# Shaping a minibinder for a DUF2520 protein

The target is a DUF2520 domain-containing protein from Actinomycetota, possibly just one domain of it. Its site is mostly helical, with hydrophobic patches, some polar and charged side chains, and an adjoining loop.

Target sequence: MTTDLVLVAPREIVDVVAQASQVLSCEASLASSLAQDITYCQVHHGNGVKAFLQLAAQGPEVFVSTLKTAQELQVANRYQFSWANPILFALLARLLNERGNQGFIWENQNAAATGTDLVPGLELVAGSTPSATPNVMQQALAQGVSLDKKTWVSLTEIARSFLTAEATLDANQPVEA

Starting 64-residue binder: SIFEMFELFFEIIKNFDEKNQKNGLDFLKKLFKKRKEELTEEEKQEVRKHAFELGVDFDSEDFN

Every structure and binding outcome here is a computer prediction rather than a measurement. Each design mutates the current lead, initially the starting binder, and is compared with it.

## 1. Positions 30 and 31

In the binder's second helix, Lys30 grazes target Leu169, while Leu31 has no lasting contact. What comes of mutating lysine 30 to alanine and leucine 31 to threonine?

Predicted affinity is lower, so neither is kept. Neither new residue engages the target, and threonine may make the helix less stable.

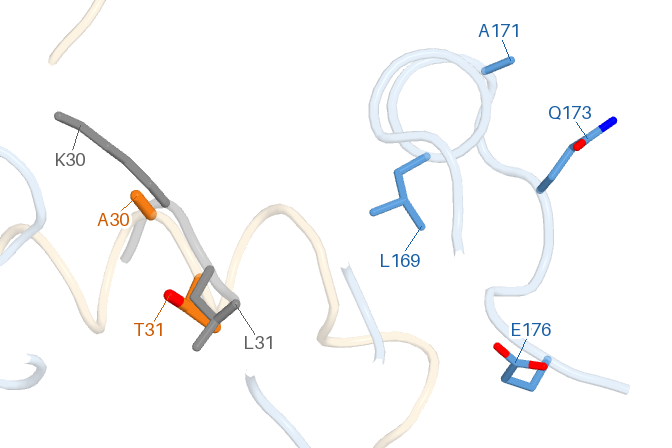
Lysine 30 to alanine and leucine 31 to threonine, with old side chains gray, new ones orange and target residues, including Leu169, blue. Throughout, dashed lines are the polar contacts of just the one model drawn; some don't hold up in repeat predictions, and the text doesn't count them.

## 2. Positions 9 and 31

On the first helix, Phe9 rests against target Leu53, Ala57 and Ile158. How does phenylalanine 9 to glutamine fare, together with leucine 31 to isoleucine?

The pair is predicted to improve binding greatly, and this design becomes the current lead. Gln9 only skims the patch, Ile31 meets target Ser161, binder Met5 gains target Ile158, and binder Phe27 gains target Val23 and Leu163. Removing the bulky ring may let both helices settle, though either mutation could be responsible.

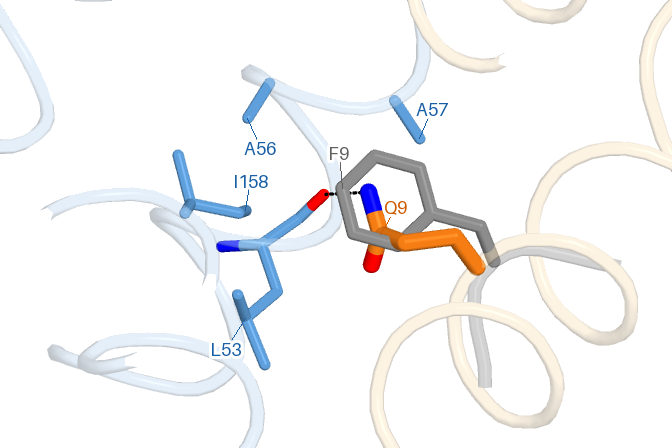
Phenylalanine 9 to glutamine, with target Leu53, Ala56, Ala57 and Ile158.

## 3. Position 4

Early in the first helix, Glu4 brushes target Val153 and Ser154. What does glutamate 4 to proline do?

Predicted affinity is essentially unchanged, and Glu4 stays. Pro4 touches target Lys150, and binder Glu7 forms a salt bridge with that lysine, without evident benefit. Proline is probably tolerated because it falls in the helix's first turn.

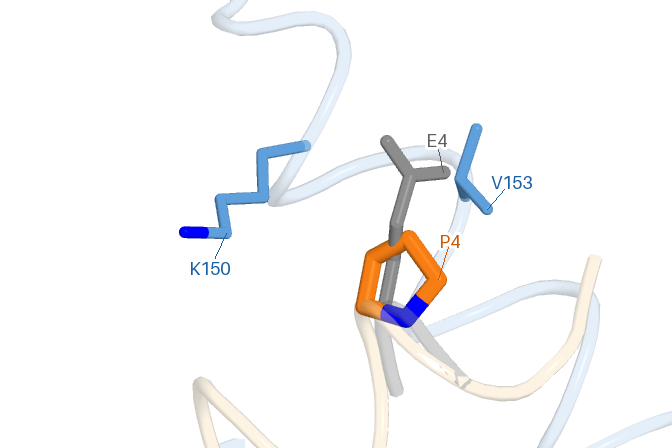
Glutamate 4 to proline, with target Lys150 and Val153.

## 4. Positions 16 and 34

Binder loop residue Phe16 lies against target Ala57 and Gln58, while second-helix Lys34 grazes target Phe162 and Glu166. What follows from phenylalanine 16 to tyrosine and lysine 34 to tyrosine?

They are predicted to impair binding and are dropped. Tyr16 adds a hydrogen bond to the backbone of target Gln54, but Tyr34 finds no stable partner and binder Lys30 loses target Leu163. Those losses may outweigh the new bond.

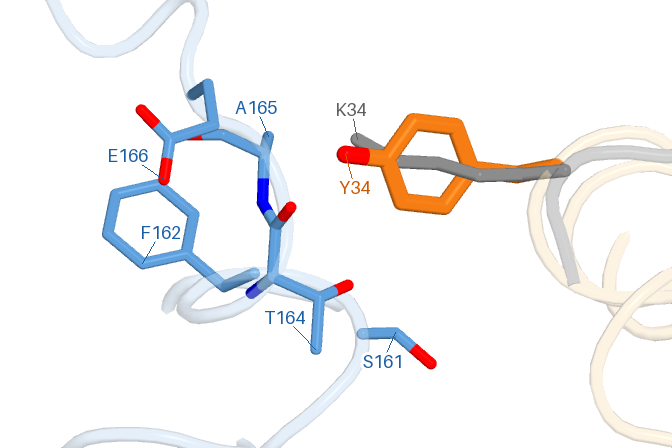
Lysine 34 to tyrosine, with target Ser161, Phe162 and Glu166.

## 5. Position 24

Gly24, in the second helix, lightly contacts target Ala57, Gln58 and Gly59. What is the effect of glycine 24 to alanine?

Predicted affinity is far lower, so glycine stays. The binder can no longer be placed reliably, suggesting that even a methyl group is too large here.

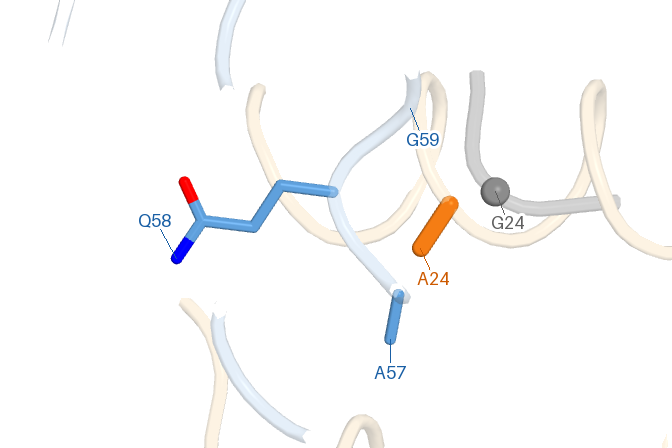
Glycine 24 to alanine, with target Ala57, Gln58 and Gly59.

## 6. Positions 4 and 23

Second-helix Asn23 skims target Gln58, Gly59 and Val62, as binder Glu4 does target Val153 and Ser154. What about glutamate 4 to aspartate with asparagine 23 to phenylalanine?

This design is predicted to impair binding severely and is discarded. Asp4 meets target Lys150, and Phe23 covers target Leu24 and Gln58 through Pro60. However, binder Phe27 trades target Pro60 and Leu163 for Ile158, and binder Ile12 loses target Ala57. The new ring may compete with Phe27 for space.

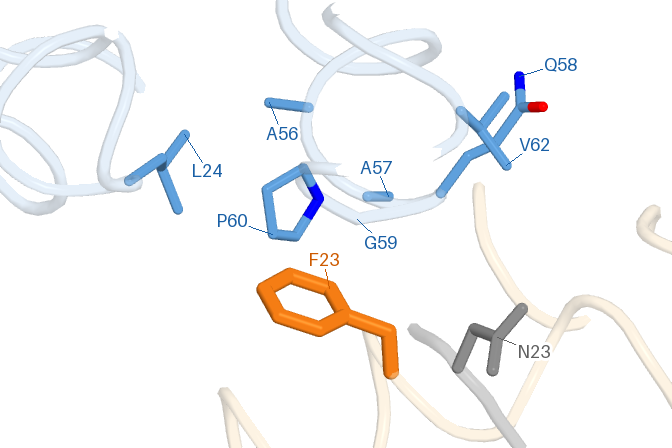
Asparagine 23 to phenylalanine, with target Leu24, Gln58, Gly59 and Pro60.

## 7. Positions 1, 2, 9 and 34

At the binder's tip, Ser1 grazes target Val153 and Glu157, and Ile2 leans on the latter. Binder Gln9 and Lys34 make their light contacts. What happens with serine 1 to tyrosine, isoleucine 2 to tyrosine, glutamine 9 to lysine and lysine 34 to tyrosine?

Predicted affinity is much lower, and the current lead stands. No dependable complex emerges. Burying Lys9's charge in a hydrophobic patch is one possible cause.

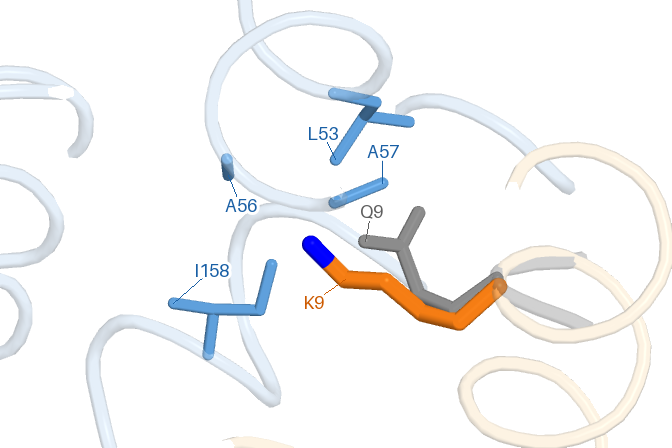
Glutamine 9 to lysine, overlaid on the earlier pose, with target Leu53, Ala57 and Ile158.

## 8. Position 16

Binder Phe16 still sits against target Ala57 and Gln58. How does phenylalanine 16 to leucine fare alone?

It is predicted to improve binding and joins the current lead. Leu16 retains only target Gln58, so the contacts do not explain the gain. Perhaps a smaller hydrophobic residue suits the loop.

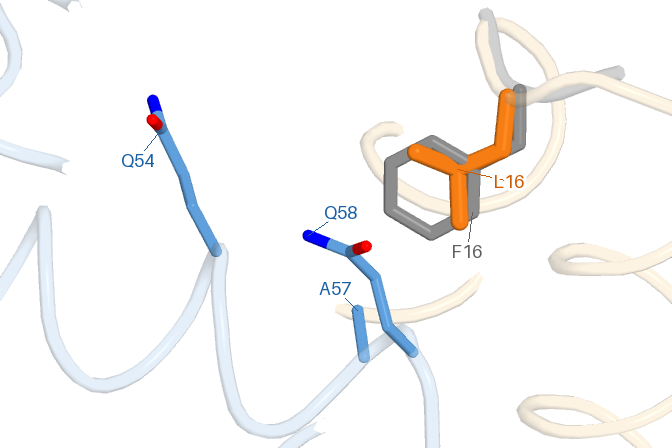
Phenylalanine 16 to leucine, with target Gln54, Ala57 and Gln58.

## 9. Positions 35 and 38

On the second helix, Arg35 forms a salt bridge with target Glu157 and hydrogen bonds with its backbone and target Ser161. Binder Glu38 pairs with target Arg160. Each also lies near a like charge. What results from arginine 35 to lysine and glutamate 38 to arginine?

Far lower predicted affinity rules the pair out. Arg38 bridges to target Glu157, but Lys35 merely brushes target Arg160 and Ser161. Lysine probably cannot reproduce the bonding network of arginine's broad guanidinium group.

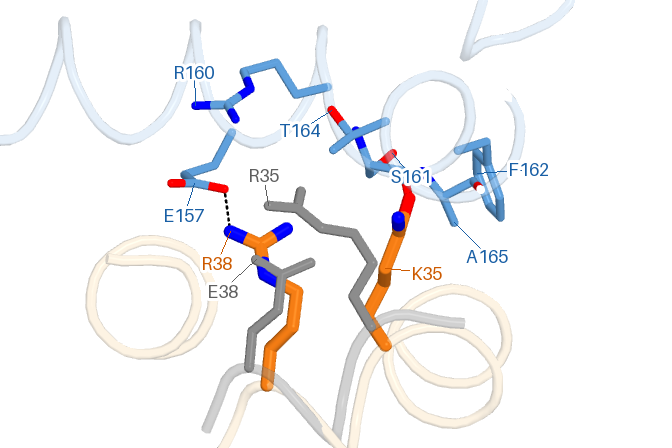
Arginine 35 to lysine and glutamate 38 to arginine, with target Glu157, Arg160 and Ser161.

## 10. Positions 24, 27, 31 and 37

Along the second helix, Gly24 skims target Ala57 through Gly59, Phe27 nestles against target Val23, Leu24 and Pro60, Ile31 grazes target Ser161, and Glu37 is unengaged. What of glycine 24 to leucine, phenylalanine 27 to valine, isoleucine 31 to threonine and glutamate 37 to aspartate?

Together they are predicted to impair binding greatly, and none is kept. The binder's placement becomes uncertain. Given the alanine result, leucine at position 24 could be enough to explain this.

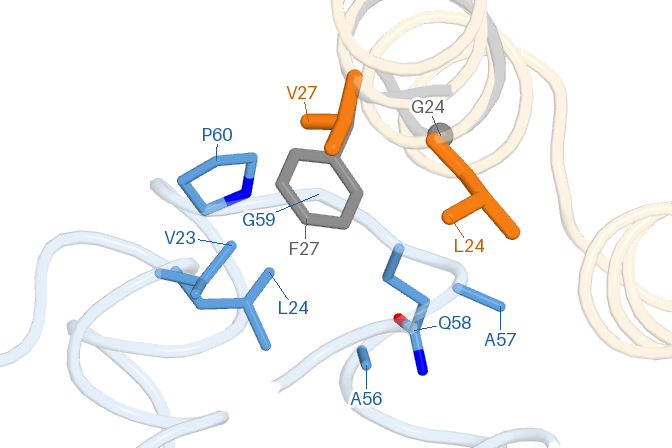
Phenylalanine 27 to valine and glycine 24 to leucine, overlaid on the earlier pose, with target Val23, Leu24, Gly59 and Pro60.

## 11. Positions 2, 9, 33 and 50

Binder Ile2 contacts target Glu157, and Gln9 now hydrogen-bonds to the backbone of target Leu53. Second-helix Lys33 and third-helix His50 lack stable target partners. How do isoleucine 2 to leucine, glutamine 9 to methionine, lysine 33 to phenylalanine and histidine 50 to arginine fare?

Predicted affinity is higher, and all four enter the current lead. Met9 fits among target Leu53, Ala56, Ala57 and Ile158, Leu2 makes a backbone hydrogen bond to target Glu157, and binder Leu16 gains target Ala57. Phe33 and Arg50 remain unengaged. Flexible, nonpolar methionine plausibly contributes most, although its effect is not isolated.

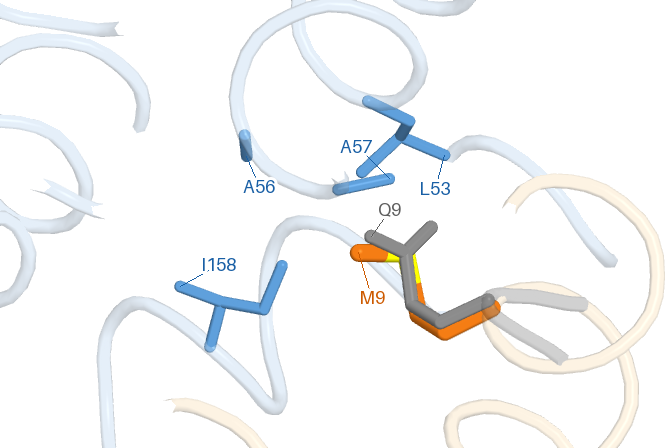
Glutamine 9 to methionine, with target Leu53, Ala56, Ala57 and Ile158.

## 12. Positions 5, 7, 9 and 34

Beside Met9's patch, binder Met5 lies against target Ser154, Glu157 and Ile158. Binder Glu7 brushes target Lys150, and Lys34 hydrogen-bonds to the backbone of target Phe162. What follows from methionine 5 to isoleucine, glutamate 7 to tryptophan, methionine 9 to phenylalanine and lysine 34 to arginine?

The set is predicted to impair binding sharply and is dropped. Arg34 pairs with target Glu166, but the binder shifts: Ile5 lacks target Ser154, Phe9 misses target Leu53, and Trp7 has no partner. As in design 2, a ring at position 9 may be too bulky.

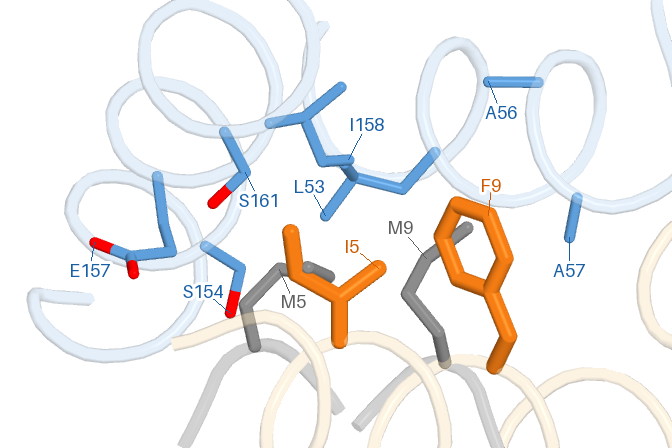
Methionine 9 to phenylalanine and methionine 5 to isoleucine, with target Leu53, Ala57, Ser154 and Ile158.

## 13. Positions 2, 23, 27 and 35

Binder Leu2 and Arg35 bond to target Glu157, Asn23 skims the surface around target Gly59, and Phe27 contacts target Val23, Leu24, Pro60 and Leu163. What about leucine 2 to phenylalanine, asparagine 23 to aspartate, phenylalanine 27 to methionine and arginine 35 to methionine?

Predicted affinity is far lower, leaving the current lead unchanged. With no trustworthy arrangement to inspect, losing Phe27's ring and Arg35's bonds is only a plausible explanation.

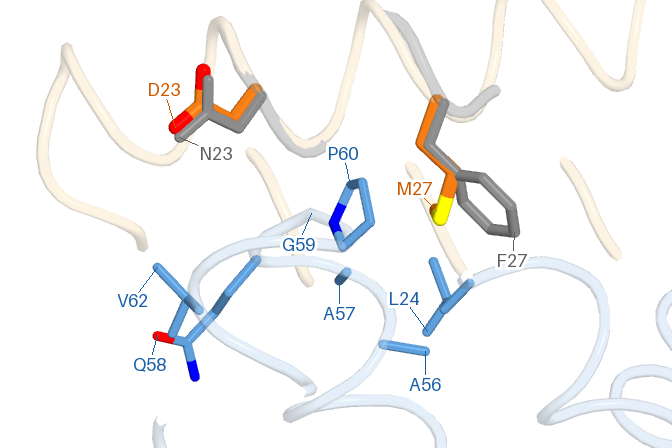
Phenylalanine 27 to methionine and asparagine 23 to aspartate, with target Leu24, Gly59 and Pro60.

## 14. Positions 5, 16, 20 and 23

Second-helix Asn20 hydrogen-bonds to target Gln58, which binder Leu16 and Asn23 also touch, while Met5 keeps its contacts. What comes of methionine 5 to leucine, leucine 16 to glutamine, asparagine 20 to serine and asparagine 23 to lysine?

These mutations are predicted to impair binding and are left behind. Leu5 preserves methionine's contacts, Gln16 bonds to the backbone of target Ala57, and Lys23 touches only lightly. The cost may arise because Ser20 lacks the Gln58 bond, binder Met9 loses target Ile158, and binder Ile31 loses target Ser161.

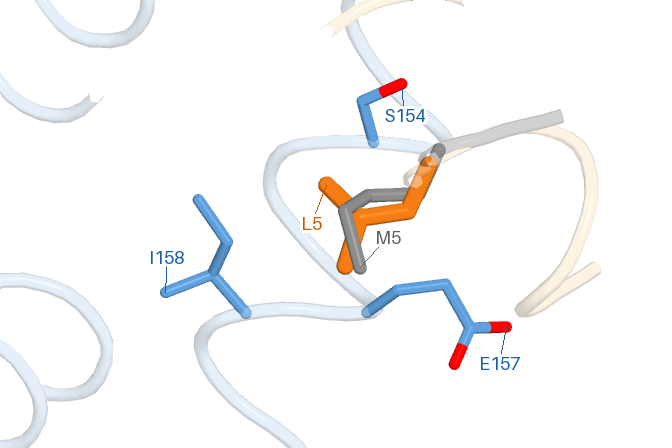
Methionine 5 to leucine, with target Ser154, Glu157 and Ile158.

## 15. Positions 13 and 20

First-helix Ile13 rests on target Ala57, and binder Asn20 bonds to target Gln58. What do isoleucine 13 to lysine and asparagine 20 to leucine do?

Predicted affinity is much lower, so neither is retained. No convincing complex forms, perhaps because a charge replaces a hydrophobic contact while leucine's side chain cannot hydrogen-bond.

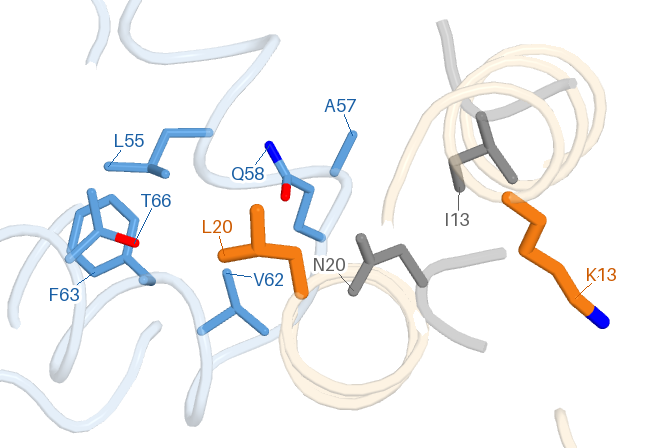
Asparagine 20 to leucine and isoleucine 13 to lysine, overlaid on the earlier pose, with target Ala57, Gln58 and Val62.

## What this target wants

Design 11 is the best overall, with far higher predicted affinity than the start. It carries the new residues Leu2, Met9, Leu16, Ile31, Phe33 and Arg50.

Final sequence: SLFEMFELMFEIIKNLDEKNQKNGLDFLKKIFFKRKEELTEEEKQEVRKRAFELGVDFDSEDFN

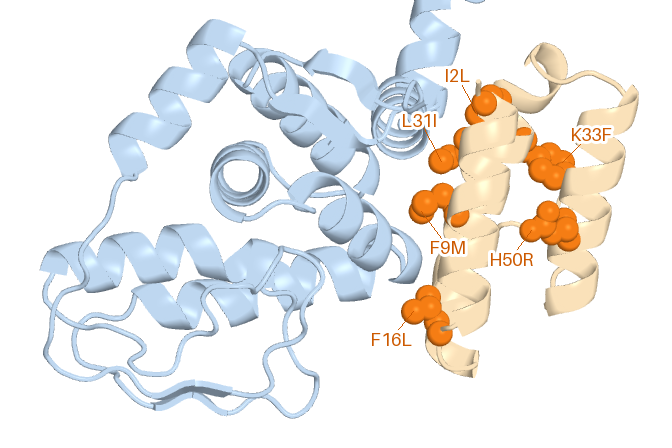
The final complex, with the target pale blue, the binder pale orange and side chains that differ from the start as orange spheres.

The predictions favor a nonaromatic, hydrophobic face of binder Met5, Met9, Ile12, Ile13 and Leu16 over the region around target Leu53, Ala57 and Ile158. On the second helix, they favor tiny Gly24, aromatic Phe27 against target Val23, Leu24, Pro60 and Leu163, and Ile31 beside target Ser161. The preferred polar links join binder Asn20 to target Gln58, Arg35 to target Glu157, and Glu38 to target Arg160.

Single mutations support choosing leucine over phenylalanine at binder position 16 and avoiding any enlargement of Gly24. Combined mutations argue more tentatively against rings at 9 or 23, lysine at 9 or 13, and disturbing those polar links.